# Nanobody design against quinol monooxygenase YgiN

A glutamate stands out on one helix of YgiN, a quinol monooxygenase from Acidaminobacter: the starting nanobody holds it by both side chain and backbone. The effect of each mutation is inferred from predicted structures, so all contacts and outcomes here are computed rather than measured.

Target sequence: MIKVVSKNQVPTENIEAFKALAAKMVEETVKEDGCIDYALFEDESNPNVLVFVETWESKAHLEAHFQAPHFKLYVPQMGELRTDKELSILKTV

Starting nanobody: QVQLQESGGGLVQAGGSLRLSCAASGSISSIRAATWYRQAPGKQREWVATMFKNGQVVYASSVEGRFTLSRDNAKNTVYLQMNSLKPEDTAVYYCNLKRKKRSYWGQGTQVTVSS

Predicted complex (target, then binder):
């Protein structure tokens, strides 16, 4: 089981567009084989920090996700809307 | 260095259509995003729609299905086609074009939808 945390710093003017893109990404990603959980969260104290929290059955399922058409379509666009990204790919201890 | 001029606003009855134009003084082929915002008097500026370099568009839920954002690179112009207009669409509409490190704003065009 793999956990993924993707923190995105998003300027105020871009928050709504980022959330709209993220909704499209979530809609497709939850259909993928091995996607256990995939959602966007907002930091409770800082609305400019938007965080994907994901659970995948295996590293192989996560790697297939990186090759998905919706990943290639939406992730570069989300990149245009953020100023920074921090990605953590985590395994159970 | 890029100047934007919005046009196409005006007075229209509810249910009508308008097409807004955002004409750029230079090439728009390198623009990473084109966005429309709107602002009614006494309210905060509201995001309407964004088009990315690859042509994908995202819309605010309040306008999705009624508004269409497009561009014509040959004319250096971005368009917002507004159909099925409602009185709540009344606002000044602003165009924003984003390059890698800069955003460019137009002066705005008034849209008034009468009931």
């Amino acid at each position: 089981m793999i956990k993924v945390v993707s923190k995105n710093q998003v300027p105020t003017e871009n928050i709504e567009a980022f959330k709209a893109l993220a909704a499209k990404m979530v809609e497709e990603t939850v259909k993928e084989d091995g996607c256990i959980d995939y959602a966007l969260f907002e930091d409770e104290s800082n609305p400019n920090v938007l965080v994907f929290v994901e659970t995948w059955e295996s590293k192989a399922h996560l790697e297939a996700h990186f090759q998905a058409p919706h990943f290639k379509l939406y992730v570069p666009q989300m990149g245009e809307l953020r100023t920074d990204k921090e990605l953590s790919i985590l395994k159970t201890v | 260095q890029v100047q934007l001029q919005e046009s196409g606003g005006g007075l229209v009855q509810a249910g009508g259509s308008l097409r807004l134009s955002c004409a750029a003084s230079g090439s728009i082929s390198s623009i990473r995003a084109a966005t429309w915002y709107r602002q009614a008097p006494g309210k905060q500026r509201e995001w309407v729609a964004t088009m990315f370099k690859n042509g994908q568009v995202v819309y605010a839920s309040s306008v999705e299905g009624r508004f269409t954002l497009s561009r014509d690179n040959a004319k250096n112009t971005v368009y917002l086609q507004m159909n099925s207009l409602k009185p709540e669409d009344t606002a000044v509409y602003y165009c924003n074009l984003k390059r890698k490190k800069r955003s460019y704003w137009g002066q705005g065009t008034q849209v008034t939808v009468s009931s």

Numbering is sequential along each chain, not by an antibody scheme. The glutamate is target Glu80, which forms a salt bridge with binder Arg32 and a backbone hydrogen bond with binder Lys98. The binder's Trp47, Phe52, Gln56 and Val58 rest on the adjoining helical surface. The starting nanobody serves as the current lead until a design improves on it.

## 1. Positions 52 and 58

Mutating phenylalanine 52 to valine and valine 58 to serine produces far looser predicted binding than the current lead. In the lead's CDR2, Phe52 lies against target Leu21, Gln77 and Leu81, and Val58 against Ala20, Leu21 and Lys24. The variant cannot be placed reliably, plausibly because both mutations remove nonpolar surface.

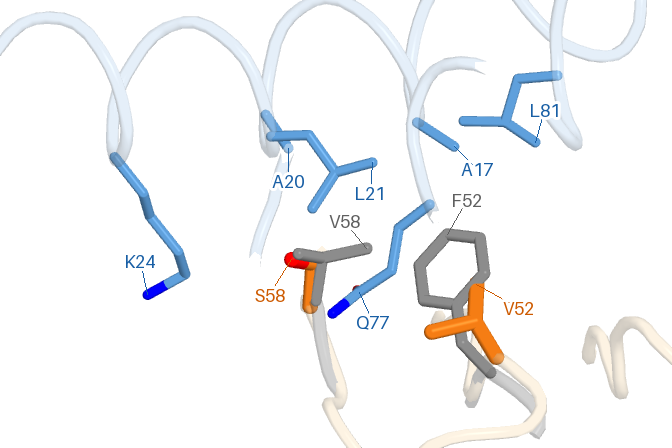
Phenylalanine 52 to valine and valine 58 to serine are overlaid on the earlier pose, with old side chains gray, new ones orange and target residues, including Leu21 and Leu81, blue. The close-ups each come from a single predicted structure, whose polar contacts are dashed; the text goes by what most predictions agree on, which may be fewer bonds.

## 2. Position 58

With valine 58 to lysine, modelled binding comes out far weaker than for the current lead. No dependable pose emerges. A long, charged side chain probably suits target Ala20 and Leu21 poorly, and target Lys24 may repel it.

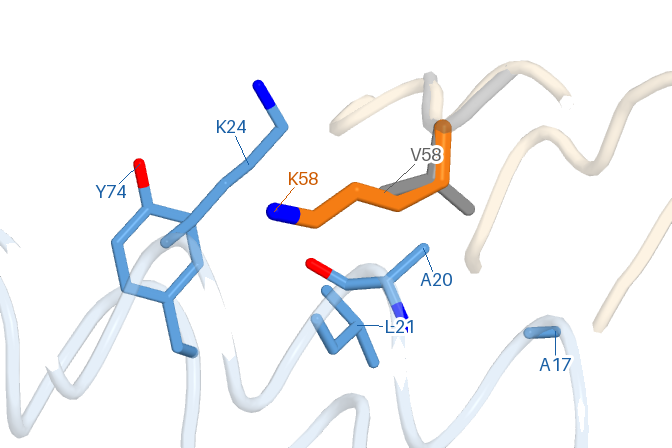
Valine 58 to lysine is overlaid on the earlier pose beside target Ala20, Leu21 and Lys24.

## 3. Position 54

Asparagine 54 to histidine is classed as strongly affinity-reducing in the prediction. Binder Asn54, in CDR2, only grazes target Leu73 and Gln77, and the variant's placement is uncertain. Such light contact does not explain so large a loss.

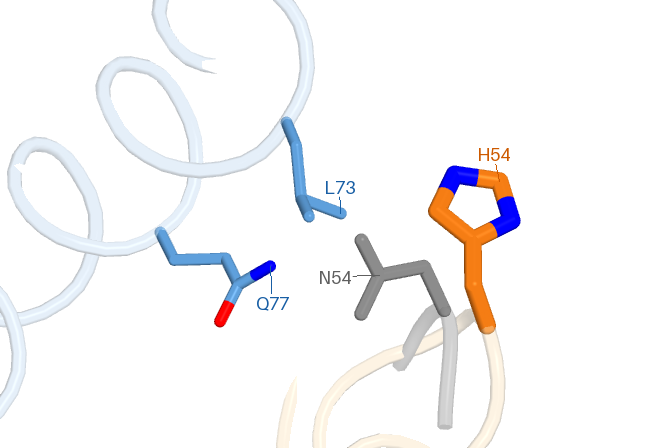
Asparagine 54 to histidine appears with target Leu73 and Gln77.

## 4. Positions 52 and 57

The design with phenylalanine 52 to tyrosine and valine 57 to isoleucine is predicted to engage the target far less strongly than the current lead. Its pose is unresolved. The added hydroxyl may be unwelcome near target Leu21 and Leu81, although the change at binder Val57, which just brushes target Lys24, could also contribute.

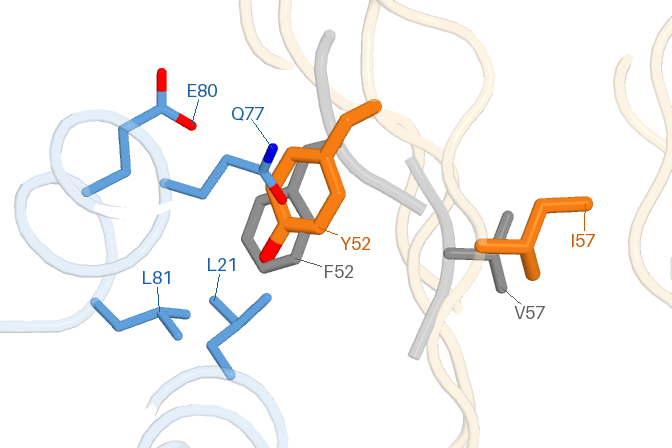
Phenylalanine 52 to tyrosine and valine 57 to isoleucine appear with target Leu21, Gln77, Glu80 and Leu81.

## 5. Positions 52 and 54

Once phenylalanine 52 to histidine and asparagine 54 to tyrosine are in the sequence, expected affinity is far lower. The complex has no convincing arrangement. Histidine offers the target's leucines a more polar ring, while tyrosine adds bulk near target Gln77, and either could be responsible.

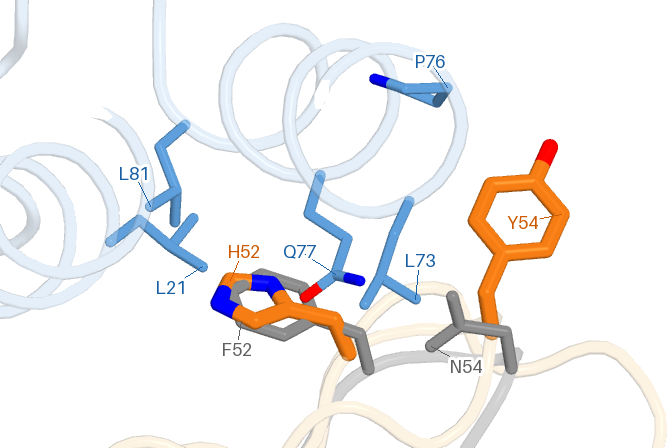
Phenylalanine 52 to histidine and asparagine 54 to tyrosine are overlaid on the earlier pose near target Leu21, Gln77 and Leu81.

## 6. Positions 54 and 57

Mutating asparagine 54 to glutamine and valine 57 to tyrosine gives much looser computed binding than the current lead. Both original residues merely skim the target, and the variant has no trustworthy pose, so the contacts leave the cause open.

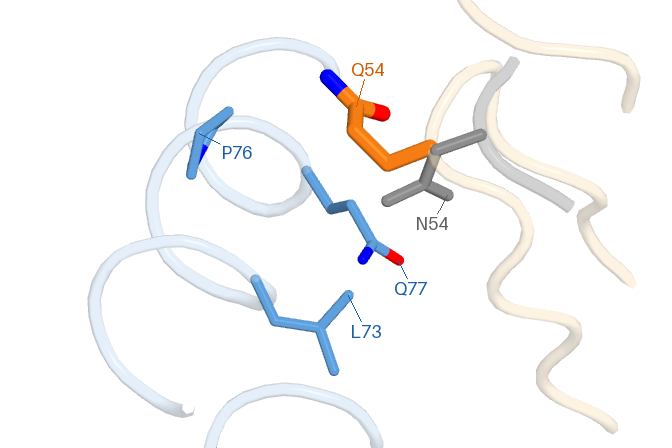
Asparagine 54 to glutamine appears with target Leu73, Pro76 and Gln77.

## 7. Position 54

With asparagine 54 to phenylalanine, predicted binding comes out far weaker. The ring replaces a small amide near target Leu73 and Gln77, and docking becomes uncertain. Every larger residue tried here accompanies a loss, suggesting limited room or a role for asparagine in shaping the loop. The starting nanobody remains the current lead.

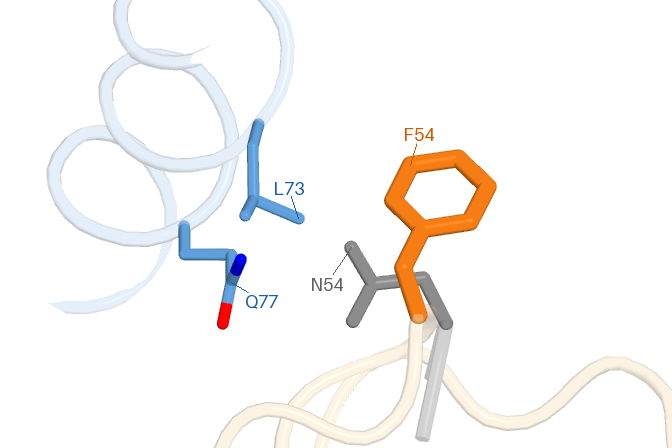
Asparagine 54 to phenylalanine appears with target Leu73 and Gln77.

## 8. Positions 58 and 98

Valine 58 to isoleucine with lysine 98 to tyrosine is classed as strongly affinity-enhancing in the prediction, and this design becomes the current lead. Binder Ile58 keeps target Leu21 and exchanges Ala20 and Lys24 for Ala17. In CDR3, Tyr98 gives up lysine's bond to the target's Glu80 backbone and lies against Pro11 and Asn14, with proline offering a natural partner for an aromatic ring.

Elsewhere, binder Thr50 meets target Ala17, Ser103 hydrogen-bonds to target Glu13, and Gln56 leaves target Tyr74 to bond with Gln77. This design alone cannot apportion credit between the mutations.

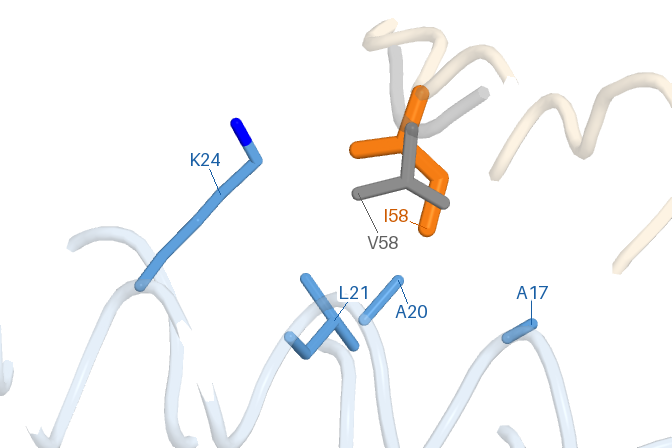
Valine 58 to isoleucine appears with target Ala17, Ala20, Leu21 and Lys24.

## 9. Positions 32 and 54

The design with arginine 32 to lysine and asparagine 54 to threonine is modelled as engaging the target less strongly than the current lead. Lys32, in CDR1, preserves the packing and salt bridge with target Glu80. In the lead, Asn54 now hydrogen-bonds to target Gln77, which Thr54 hardly reaches. That lost bond may matter, but neither mutation is tested alone.

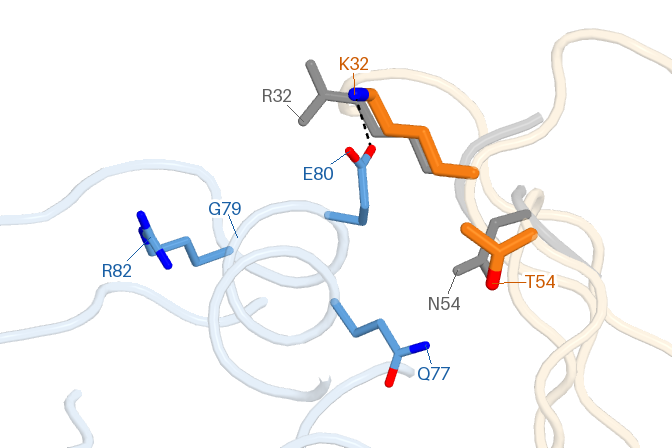
Arginine 32 to lysine and asparagine 54 to threonine appear with target Gln77, Glu80 and Arg82.

## 10. Positions 54 and 103

Once asparagine 54 to valine and serine 103 to tyrosine are introduced, predicted affinity is far lower. Both replace hydrogen-bonding residues: Asn54 pairs with target Gln77, and Ser103, in CDR3, with target Glu13. Losing these bonds is a possible cause, though the variant's pose is too uncertain to confirm it.

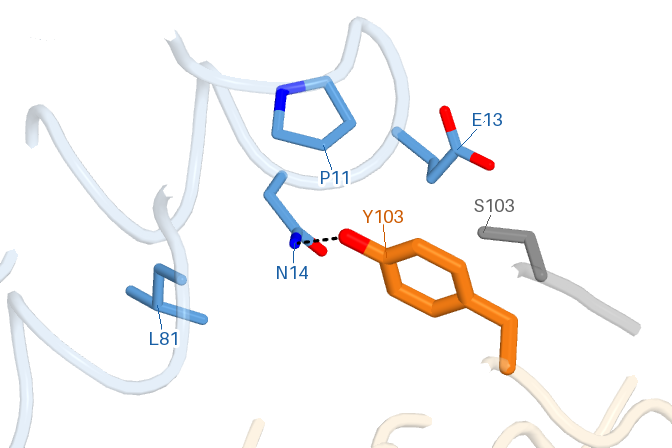
Serine 103 to tyrosine appears with target Pro11, Glu13, Asn14 and Leu81.

## 11. Positions 50 and 103

Mutating threonine 50 to alanine and serine 103 to tyrosine produces far looser modelled binding. No reliable complex results. Alanine offers target Ala17 less surface than Thr50 does in CDR2, and tyrosine may crowd target Glu13. Suspicion falls on Tyr103 again, but it never appears by itself.

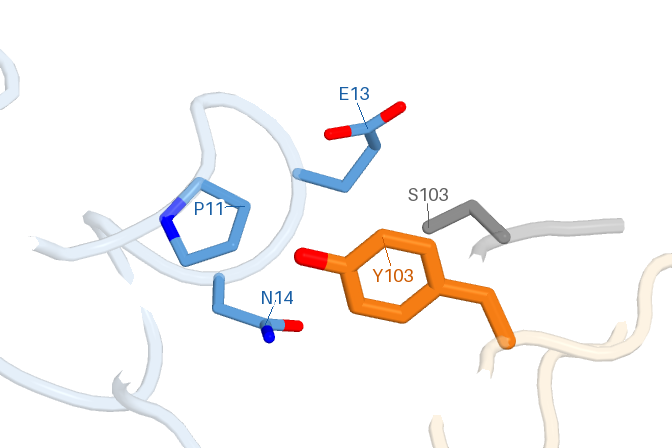
Serine 103 to tyrosine appears with target Pro11, Glu13 and Asn14.

## 12. Positions 96 and 98

With asparagine 96 to alanine and tyrosine 98 to lysine, computed binding comes out weaker than for the current lead. In CDR3, Ala96 loses asparagine's contact with target Glu13, and Lys98 leaves target Pro11 and Asn14 for a backbone hydrogen bond and salt bridge with Glu80. The binder shifts, its Tyr37 and Ser103 lose their bonds to Glu13, and its Glu46 approaches the like-charged target Glu16. The new salt bridge apparently cannot compensate.

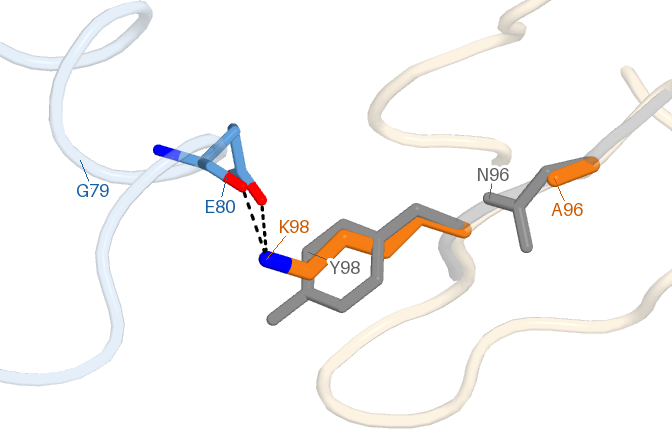
Asparagine 96 to alanine and tyrosine 98 to lysine appear near target Gly79 and Glu80, with the old binder overlaid on the new pose.

## 13. Positions 50 and 96

Threonine 50 to phenylalanine with asparagine 96 to aspartate is predicted to be strongly affinity-reducing. The binder finds no well-defined position. Judging from the lead, phenylalanine may be too large beside target Ala17, and aspartate would bring a negative charge against target Glu13.

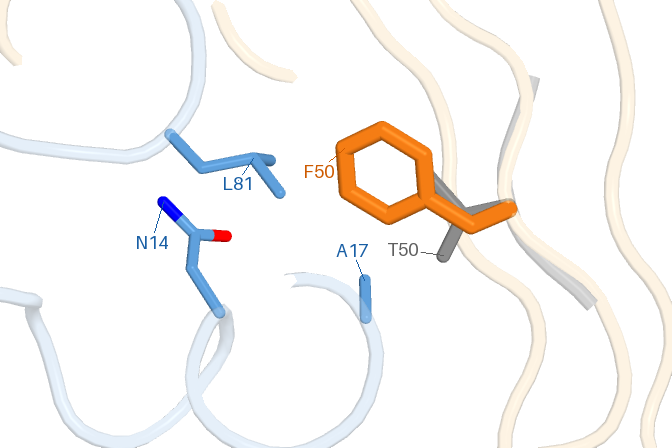
Threonine 50 to phenylalanine is overlaid on the earlier pose beside target Asn14, Ala17 and Leu81.

## 14. Position 50

The threonine 50 to isoleucine design is expected to engage the target far less strongly than the current lead. This modest change against target Ala17 is enough to leave the pose undetermined. Together with the alanine and phenylalanine designs, it suggests that threonine's size, its hydroxyl or both matter.

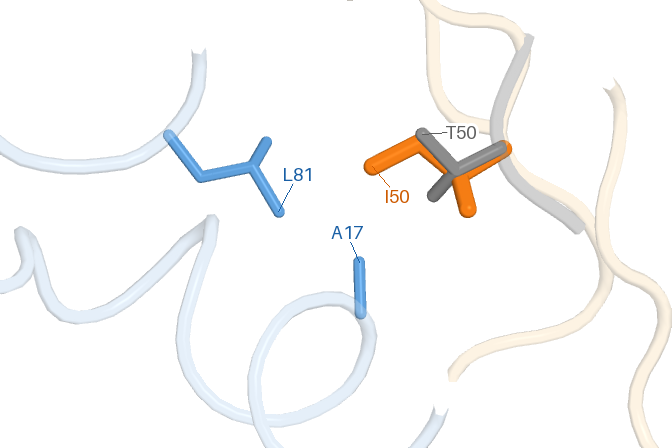
Threonine 50 to isoleucine is overlaid on the earlier pose beside target Ala17 and Leu81.

## 15. Positions 54 and 98

Once asparagine 54 to threonine and tyrosine 98 to lysine are in place, predicted affinity is lower. Here Thr54 keeps the hydrogen bond to target Gln77, while Lys98 returns to the target's Glu80 backbone. The binder moves, gaining packing on Glu80 but losing the contacts of Tyr37, Trp47 and Thr50 with target Glu13, Ala20 and Ala17, respectively. The resemblance to design 12 suggests that Tyr98 helps set the pose.

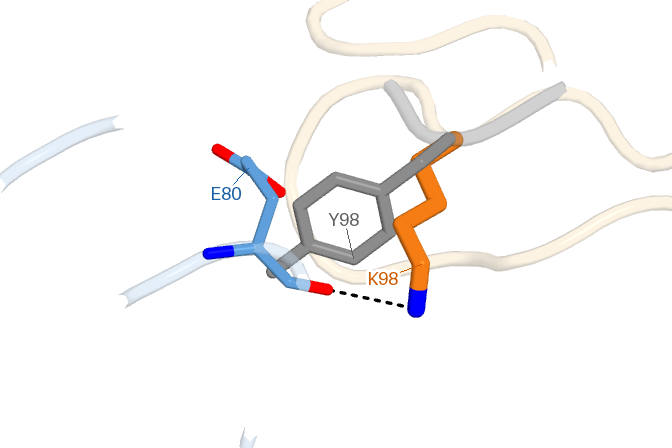
Tyrosine 98 to lysine appears near target Glu80, with the old binder overlaid on the new pose.

## 16. Positions 53 and 102

Mutating lysine 53 to arginine and arginine 102 to glycine produces tighter predicted binding, and both mutations join the current lead. Neither original residue holds a consistent contact. Arg53, in CDR2, now forms a salt bridge with target Glu80, and binder Arg32 gains a hydrogen bond to the backbone of target Arg82. Arginine's longer reach may explain the gain, although Gly102, still without a contact, could help by changing CDR3 flexibility.

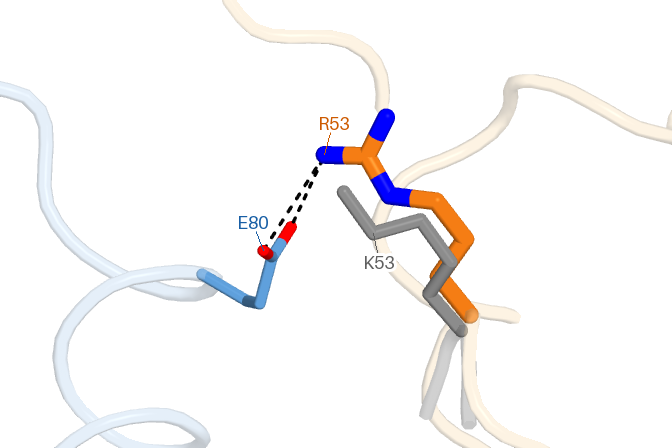
Lysine 53 to arginine appears with target Glu80.

## 17. Positions 58 and 98

With isoleucine 58 to leucine and tyrosine 98 to lysine, modelled binding comes out far weaker than for the current lead. Leu58 keeps target Leu21 but trades Ala17 for Lys24. Lys98 abandons tyrosine's packing on target Pro11, Asn14 and Leu81 for the Glu80 backbone. The pose shifts again, breaking the bonds from binder Arg32 and Tyr37 to the target backbone. Leucine's share of the loss is unknown.

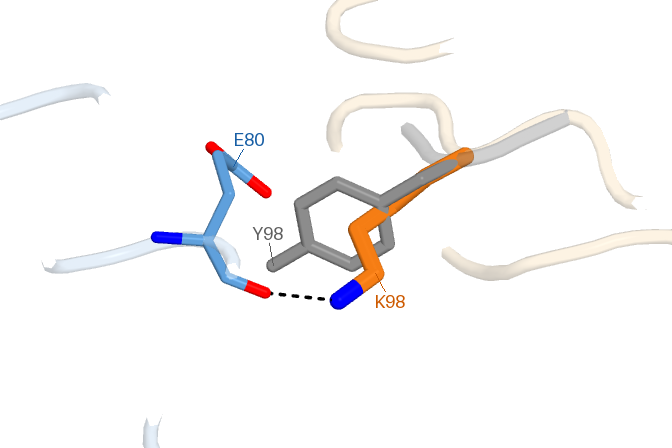
Tyrosine 98 to lysine is drawn beside target Glu80, with the old binder overlaid on the new pose.

## 18. Position 56

Glutamine 56 to tyrosine is classed as affinity-enhancing in the prediction and is carried into the current lead. This CDR2 position gives up its hydrogen bond to target Gln77, and the ring only brushes Leu21, Lys24, Tyr74 and Gln77. Binder Ile58 moves from target Ala17 to Ala20. These contacts do not clearly account for the gain.

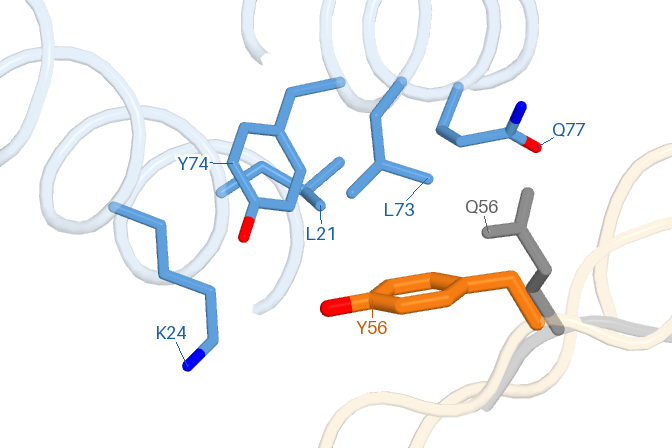
Glutamine 56 to tyrosine appears with target Leu21, Lys24, Tyr74 and Gln77.

## 19. Position 58

The isoleucine 58 to phenylalanine design is predicted to engage the target far less strongly than the current lead. The ring keeps target Leu21 but reaches Tyr74 in place of Ala20 and Lys24. Binder Tyr37 gains contact with target Glu16, while Trp47, Thr50 and Asn96 lose their packing on Glu16, Ala17 and Glu13, respectively. The extra bulk may lever the binder off this helix.

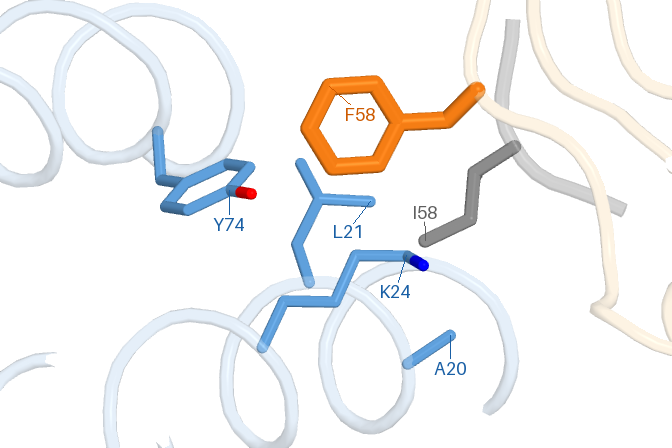
Isoleucine 58 to phenylalanine appears with target Ala20, Leu21, Lys24 and Tyr74.

## What this target wants from a binder

Design 18 is the best overall, with a confidently modelled interface and far stronger predicted binding than the start. It carries lysine 53 to arginine, glutamine 56 to tyrosine, valine 58 to isoleucine, lysine 98 to tyrosine and arginine 102 to glycine.

Final sequence: QVQLQESGGGLVQAGGSLRLSCAASGSISSIRAATWYRQAPGKQREWVATMFRNGYVIYASSVEGRFTLSRDNAKNTVYLQMNSLKPEDTAVYYCNLYRKKGSYWGQGTQVTVSS

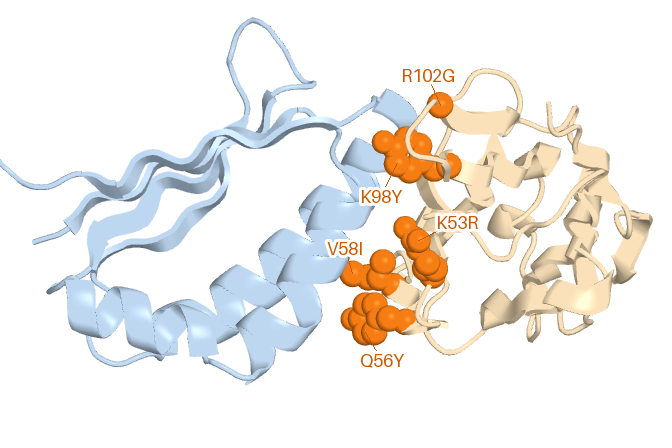
The final complex shows the target in pale blue and the binder in pale orange, with side chains that differ from the start as orange spheres.

The predictions favor a nonpolar center flanked by partners for the target's glutamates. In the center, binder Phe52 and a medium-sized, branched Ile58 cover target Leu21, while framework Trp47 and a small, polar Thr50 cover Ala17. On one flank, positively charged Arg32 and Arg53 pair with target Glu80. On the other, Tyr37 and Ser103 donate hydrogen bonds to target Glu13, with Asn96 and Trp105 packed around it. An aromatic Tyr98 spans target Pro11, Asn14 and Leu81. Tyr56 and Asn54 are also preferred, for less obvious reasons.

The predictions disfavor lysine or phenylalanine at binder position 58, isoleucine at 50 and rings at 54. On evidence from combined mutations only, they also discourage replacing Phe52 or Asn96, putting tyrosine at 103 and returning to lysine at 98.